# Shaping a nanobody to a helical patch on a Marinitoga cupin protein

A surface that mixes hydrophobic and charged side chains poses a double problem: a binder must cover the nonpolar groups without stripping water from charges it cannot pair. The site considered here is such a surface, built largely from helices of an (S)-ureidoglycine aminohydrolase cupin domain-containing protein from Marinitoga. The binder is a 124-residue nanobody. All structures and binding effects are computational predictions, with no experimental measurement behind them.

Target sequence: MEDIIKAVDEFFERHPESDFETLELFLYDNFDKKDVEQYLQLLGETILSAESKFKDPMNALLDNEPEVKVIENPSDVLLKKLDVKNWPIWEKEVSTFDWYYEDTEVCYILDGEVIVHTKNYNYKIKKGNLVKFKKGLSCKWEILKPIKKHYNFGITI

Starting nanobody: QVQLVESGGGLVQAGDSLRLACAASGITSSIFIMGWFRQAPGKEREYIARINWITDTAYYADSVKGRYTISRDNAKNTAYLQMNSLKPEDTANYYCAAGLGGFRPGNPEYYLYWGQGTQVTVSS

Residues are numbered sequentially along each chain, without an antibody numbering scheme. At the outset, the nanobody's CDR2 lies against the target helix bearing I5, K6, D9 and E13, while its CDR3 reaches target F12, F20 and T46. Each candidate is compared with the template, meaning the best design up to that point, and every swap is in the nanobody.

## 1. F32→L and T55→G

With F32→L in CDR1 and T55→G in CDR2, the binder is predicted to hold the target less firmly. In the template, F32 rests on target L42 and T55 on target K6. Both swaps remove packing surface, but the candidate has no reliable pose, and their effects cannot be separated.

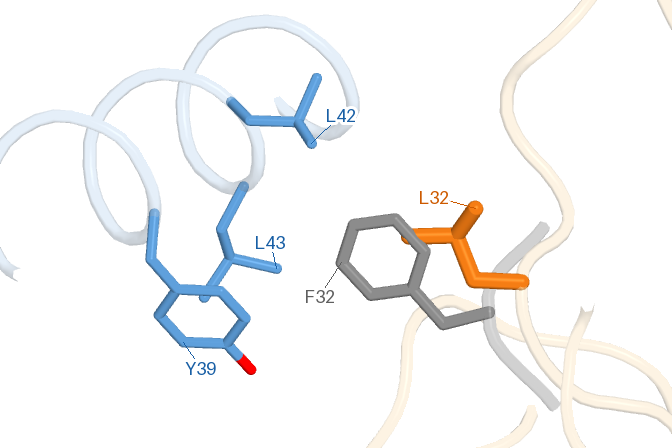
F32→L near target Y39, L42 and L43, with the variant overlaid on the earlier pose; in close-ups the old side chain is gray, the new one orange and target residues blue. Only one of the repeated predictions is pictured each time, with dashes for its possible hydrogen bonds; some don't hold up in repeat predictions, and the text doesn't count them.

## 2. F103→H

For F103→H in CDR3, predicted binding is lower. The phenyl ring lies against target F12, D19 and F20, whereas the histidine variant cannot be placed with confidence. A smaller, more polar ring is probably a poorer partner for the target's phenylalanines.

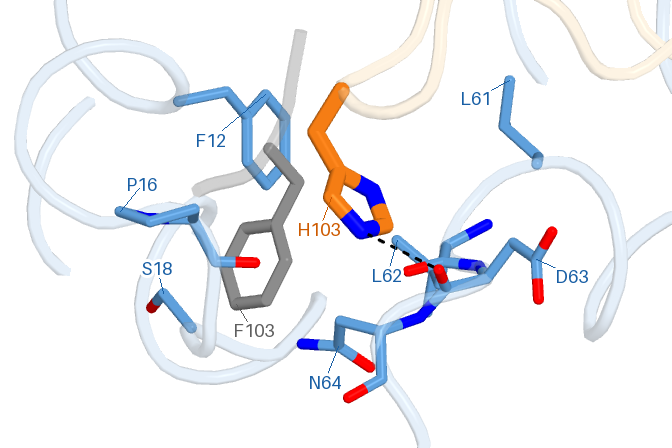
F103→H amid target F12, P16, S18 and L61 to N64.

## 3. T55→G and G101→F

When T55→G in CDR2 is tried with G101→F in CDR3, modelled binding drops. T55 gives up the side chain that meets target K6, and a large ring replaces a glycine that only grazes target L43. Lost packing or crowding could be responsible, but no dependable pose emerges to distinguish them.

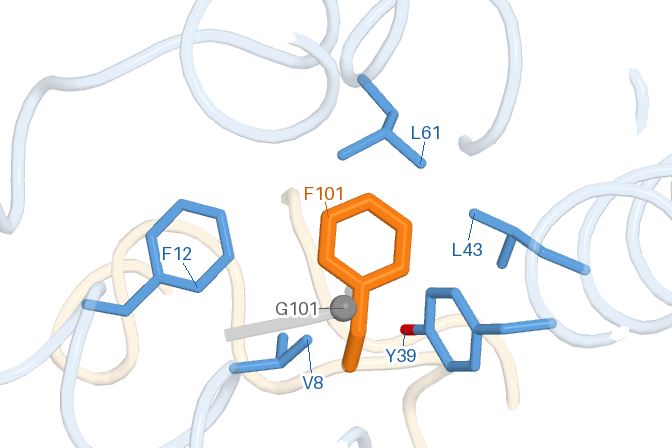
G101→F with target V8, F12, Y39, L43 and L61.

## 4. L100→M

If L100→M is introduced into CDR3, binding is expected to weaken. The leucine sits against target T46, and the methionine variant's placement is uncertain. Both residues are hydrophobic, so the cost may lie in methionine's longer, more flexible side chain.

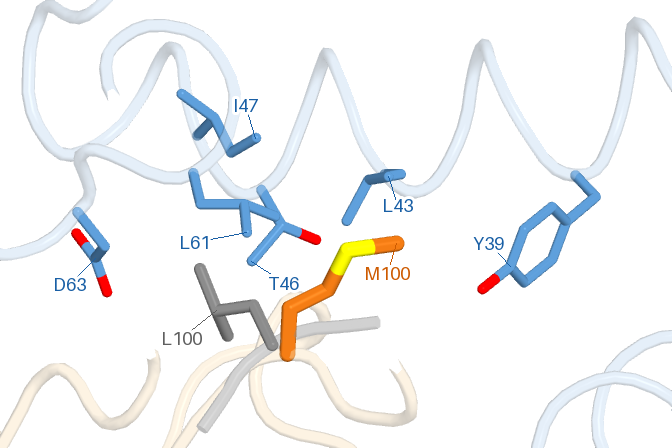
L100→M near target L43, T46 and I47, with the variant overlaid on the earlier pose.

## 5. R50→P and T55→S

Where R50→P and T55→S are made in CDR2, predicted affinity slips. R50 forms salt bridges with target D9 and E13 and a hydrogen bond to the D9 backbone, none of which proline can supply. Serine also lacks the methyl group of T55, which lies against target K6. Charge loss is a plausible cause, though the swaps are confounded and the pose is unresolved.

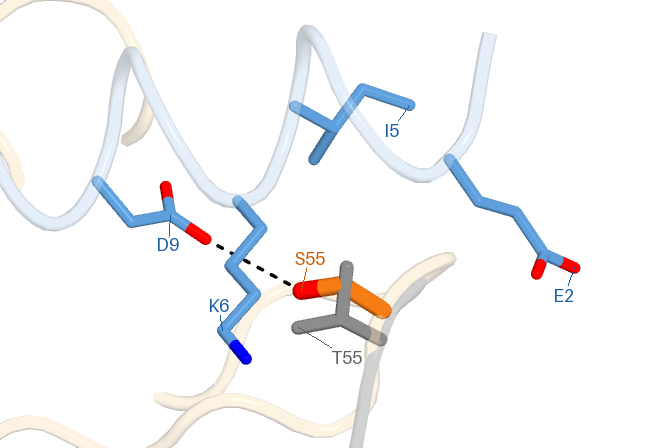
T55→S beside target E2, I5, K6 and D9.

## 6. G106→R

The G106→R substitution in CDR3 enhances predicted affinity. Glycine makes no lasting contact, whereas arginine forms a salt bridge with target E13 and leans on target P16. The added charge pair probably contributes, although the whole pose also shifts: binder I31 replaces F32 against target L42, and binder L112 reaches target F54. This candidate becomes the template.

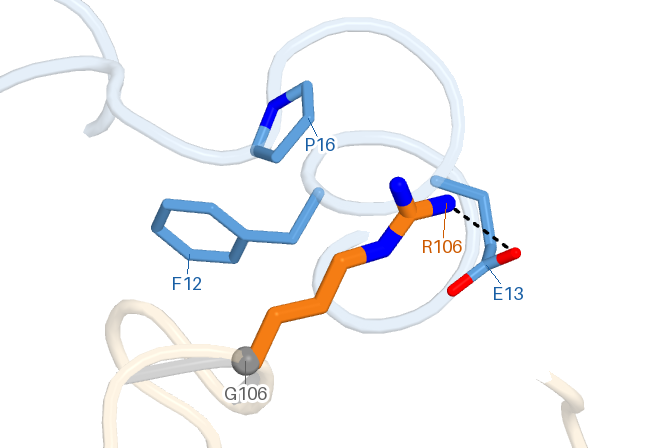
G106→R with target F12, E13 and P16, the old binder overlaid on the new pose.

## 7. L100→P and E109→R

With L100→P and E109→R in CDR3, the binder is modelled to hold the target more firmly. Leucine meets target T46, while proline settles against I47. E109 only brushes target F54, and R109 just skims F54 and N64.

Binder R50 loses its hydrogen bond to the target D9 backbone, N52 its packing on D9, and G101 its backbone hydrogen bond to target Y39, so the contacts do not explain the gain. A stiffer loop or a charge better suited to an acidic target might, but neither swap is isolated. Both are carried forward.

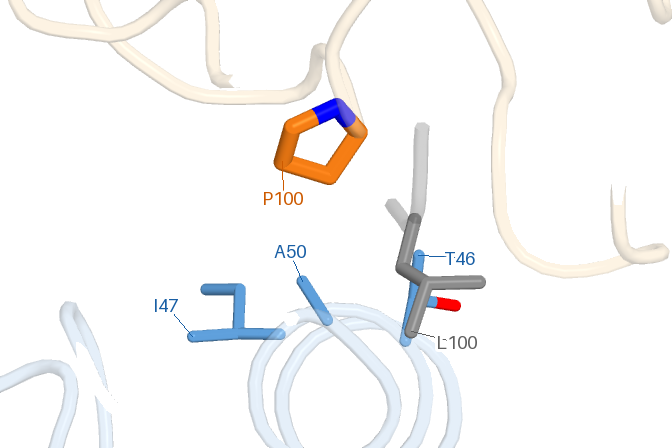
L100→P beside target T46, I47 and A50.

## 8. L112→S

For L112→S in CDR3, computed binding is about steady. Leucine covers target A50 and F54, while serine keeps only F54. The leucine's hydrophobic bulk therefore seems to add little, and the template is unchanged.

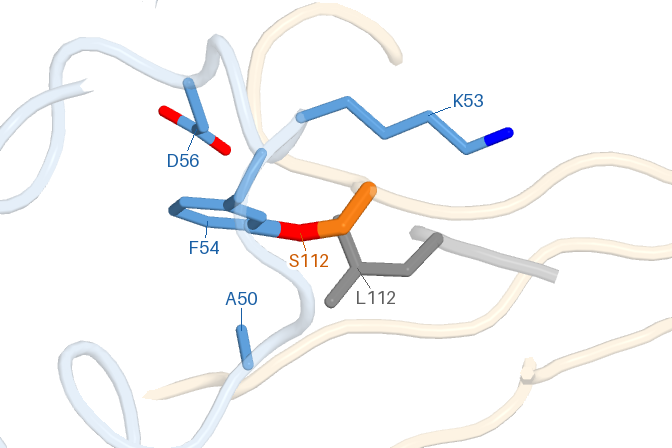
L112→S with target A50, K53, F54 and D56.

## 9. L112→P

When L112→P is tried at the same CDR3 position, modelled binding rises. Proline retains leucine's contacts with target A50 and F54 and adds K53. Elsewhere, binder P100 reaches target T46, R109 lies against target L61, and Y110 hydrogen-bonds to the L61 backbone. Since serine and leucine perform alike, the benefit plausibly comes from proline's constraint on the loop. The swap enters the template.

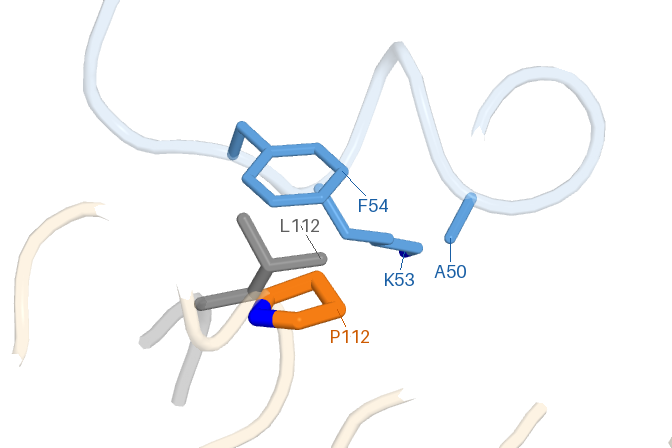
L112→P with target A50, K53 and F54.

## 10. F32→Y and G101→L

If F32→Y in CDR1 and G101→L in CDR3 are introduced together, binding is expected to weaken sharply. F32 has no stable contact in this template, but tyrosine meets target I5. Leucine, replacing a glycine that grazes target L43, packs against Y39, L42, L43 and T46.

The pose shifts, bringing binder I33 onto target D9 and F103 onto target L23 and L43, while binder I31 leaves target L42, L43 and T46. The new packing apparently fails to compensate for what it displaces.

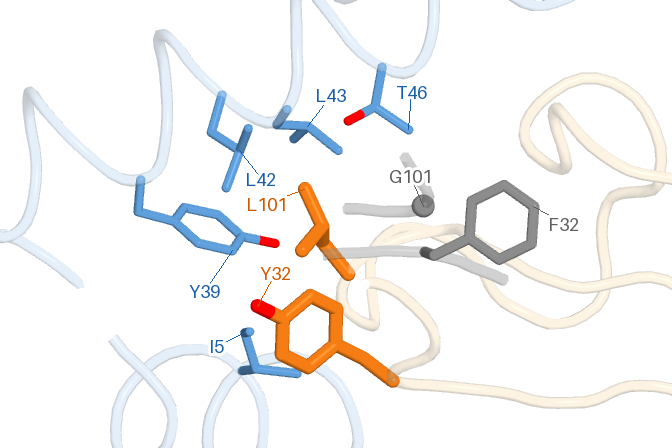
G101→L and F32→Y with target I5, Y39, L42, L43 and T46.

## 11. F32→Y

Where F32→Y alone is made in CDR1, predicted affinity falls steeply and no trustworthy pose remains. This swap could thus suffice to account for the preceding result. Because F32 makes no stable target contact, the interface offers no direct explanation; the added hydroxyl may disturb the binder's own loop packing.

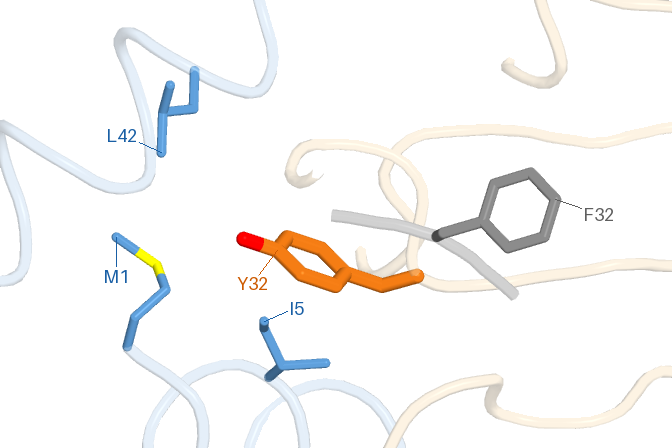
F32→Y near target M1, I5 and L42.

## 12. Y111→W

The Y111→W substitution in CDR3 greatly reduces predicted affinity. Tyrosine only brushes target F54, and tryptophan finds no lasting partner. The pose moves, and binder I31 comes away from target L42, L43 and T46. The damage looks indirect, perhaps because the larger ring alters how CDR3 sits.

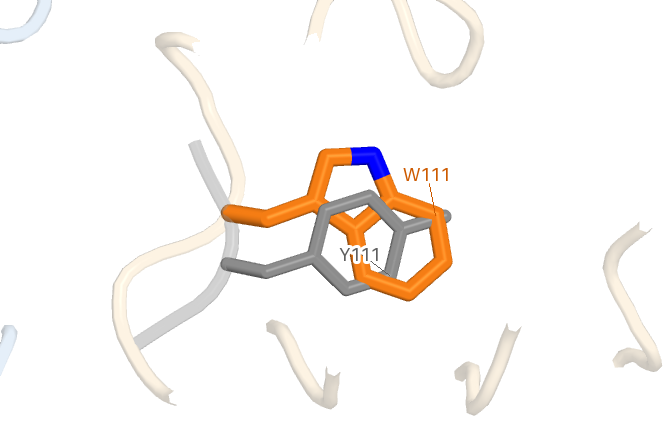
Y111→W, with no target residue near enough to be drawn.

## 13. R106→S

With R106→S in CDR3, the binder is predicted to hold the target less firmly. The salt bridge to target E13 disappears, and serine scarcely reaches P16. Binder I31 also loses target T46, and R109 loses target L61. Both glycine and serine fall short of arginine here, suggesting that this position needs reach and positive charge.

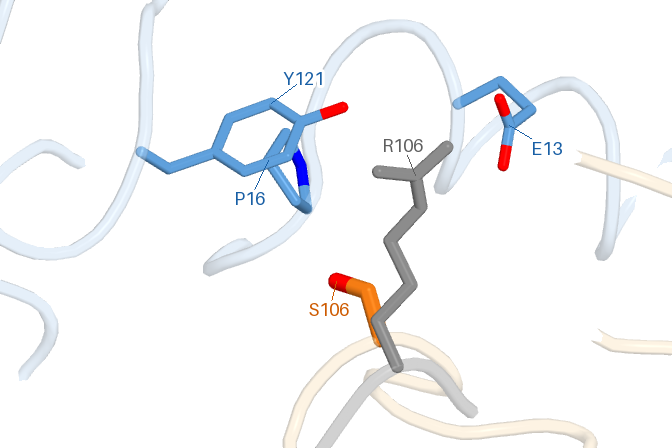
R106→S with target E13, P16 and Y121.

## 14. N52→K

For N52→K in CDR2, computed binding is much lower. Asparagine hydrogen-bonds to target D9, whereas lysine forms a salt bridge with it and packs against D9 and I5. Although binder R106 gains a hydrogen bond to the target E13 backbone, binder I54 loses target I5, and T55 loses I5 and K6. The longer side chain may buy its charge pair by prising CDR2 off the helix.

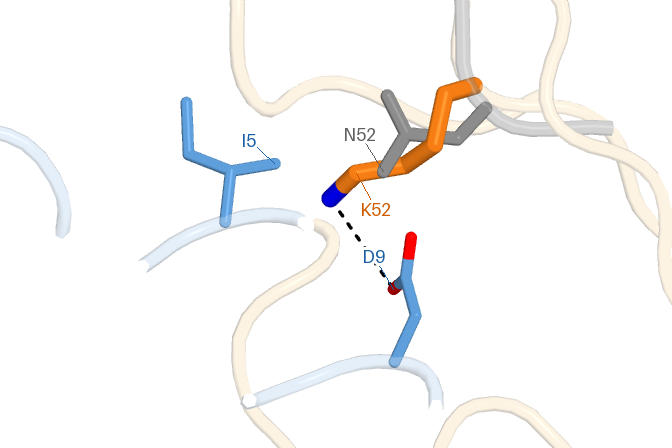
N52→K beside target I5 and D9.

## 15. G101→L and G102→S

When G101→L and G102→S are tried in CDR3, modelled binding drops. The glycines lightly touch the target, G101 at L43 and G102 at V8, F12, L23, Y39 and L43. Leucine now presses on target I5, Y39, L42 and L43, and serine hydrogen-bonds to D9. Binder P100 gains target F54, but I31 loses target L43 and T46. Leucine may compete with I31 for the same surface, though either swap could be responsible.

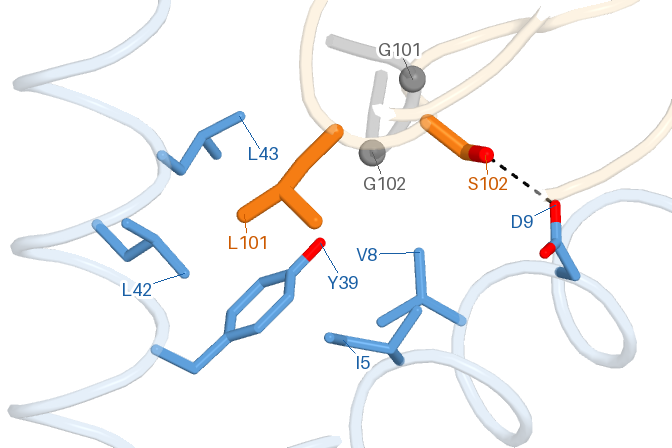
G101→L and G102→S with target I5, V8, D9, Y39, L42 and L43.

## 16. G101→L and Y111→W

If G101→L and Y111→W are combined in CDR3, binding is expected to weaken greatly. Leucine turns a glancing contact with target L43 into packing on Y39 and L43, while tryptophan loses tyrosine's light touch on target F54. Binder R109 gains a salt bridge to target D63 but leaves L61, and binder I31 again loses target L43 and T46. Y111→W alone is already predicted to be very costly, and leucine does not rescue it.

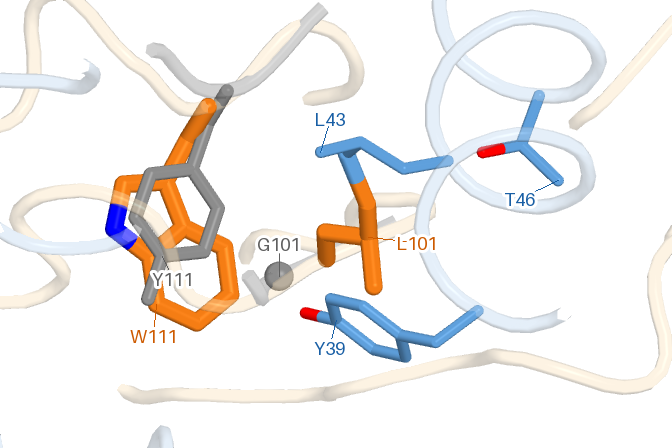
G101→L and Y111→W with target Y39, L43 and T46.

## 17. R109→G and Y110→R

Where R109→G and Y110→R are made in CDR3, predicted affinity slips. In the template, R109 forms a salt bridge with target D56, both residues lie against target L61, and Y110 hydrogen-bonds to its backbone. Glycine makes no lasting contact, and the new arginine only grazes target I47. Net charge is unchanged, so the loss probably reflects these specific interactions, in unknown proportions.

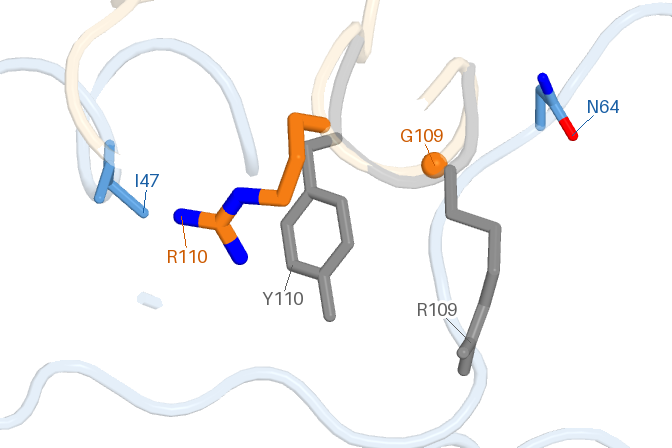
R109→G and Y110→R with target I47 and N64, the old binder overlaid on the new pose.

## What the predictions favor

The best design overall is candidate 9, carrying L100→P, G106→R, E109→R and L112→P, all in CDR3. Its predicted binding is far better than that of the starting nanobody, and its interface is modelled with confidence.

Final sequence: QVQLVESGGGLVQAGDSLRLACAASGITSSIFIMGWFRQAPGKEREYIARINWITDTAYYADSVKGRYTISRDNAKNTAYLQMNSLKPEDTANYYCAAGPGGFRPRNPRYYPYWGQGTQVTVSS

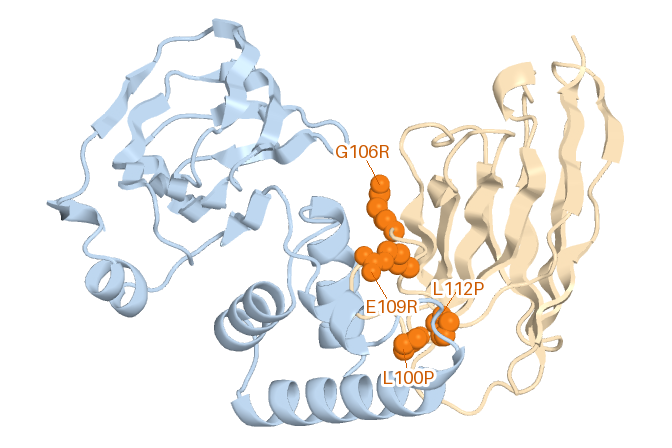
The final complex, with the target pale blue, the binder pale orange and side chains that differ from the start as orange spheres.

Along the target's acidic helix, the predictions favor binder arginines at 50 and 106, pairing with D9 and E13. A short hydrogen-bonding asparagine at 52 appears to let binder I54 and T55 stay against the helix near target I5.

The hydrophobic surface calls for phenylalanine at binder position 103, against target F12 and F20, and for leaving binder I31 seated on target L42, L43 and T46. Proline is favored at 112, against target A50, K53 and F54. Proline at 100, against target T46 and I47, is supported only jointly with R109, which joins binder Y110 at target L61 and pairs with D56.

The predictions disfavor lysine at 52, histidine at 103, methionine at 100, and enlarging binder F32 to tyrosine or Y111 to tryptophan, even though those aromatics have little direct contact. Glycine remains the safer choice at 101 and 102, although alternatives appear only in combination with other swaps. On this target, an added contact seems worthwhile chiefly when the surrounding loops can keep their hold.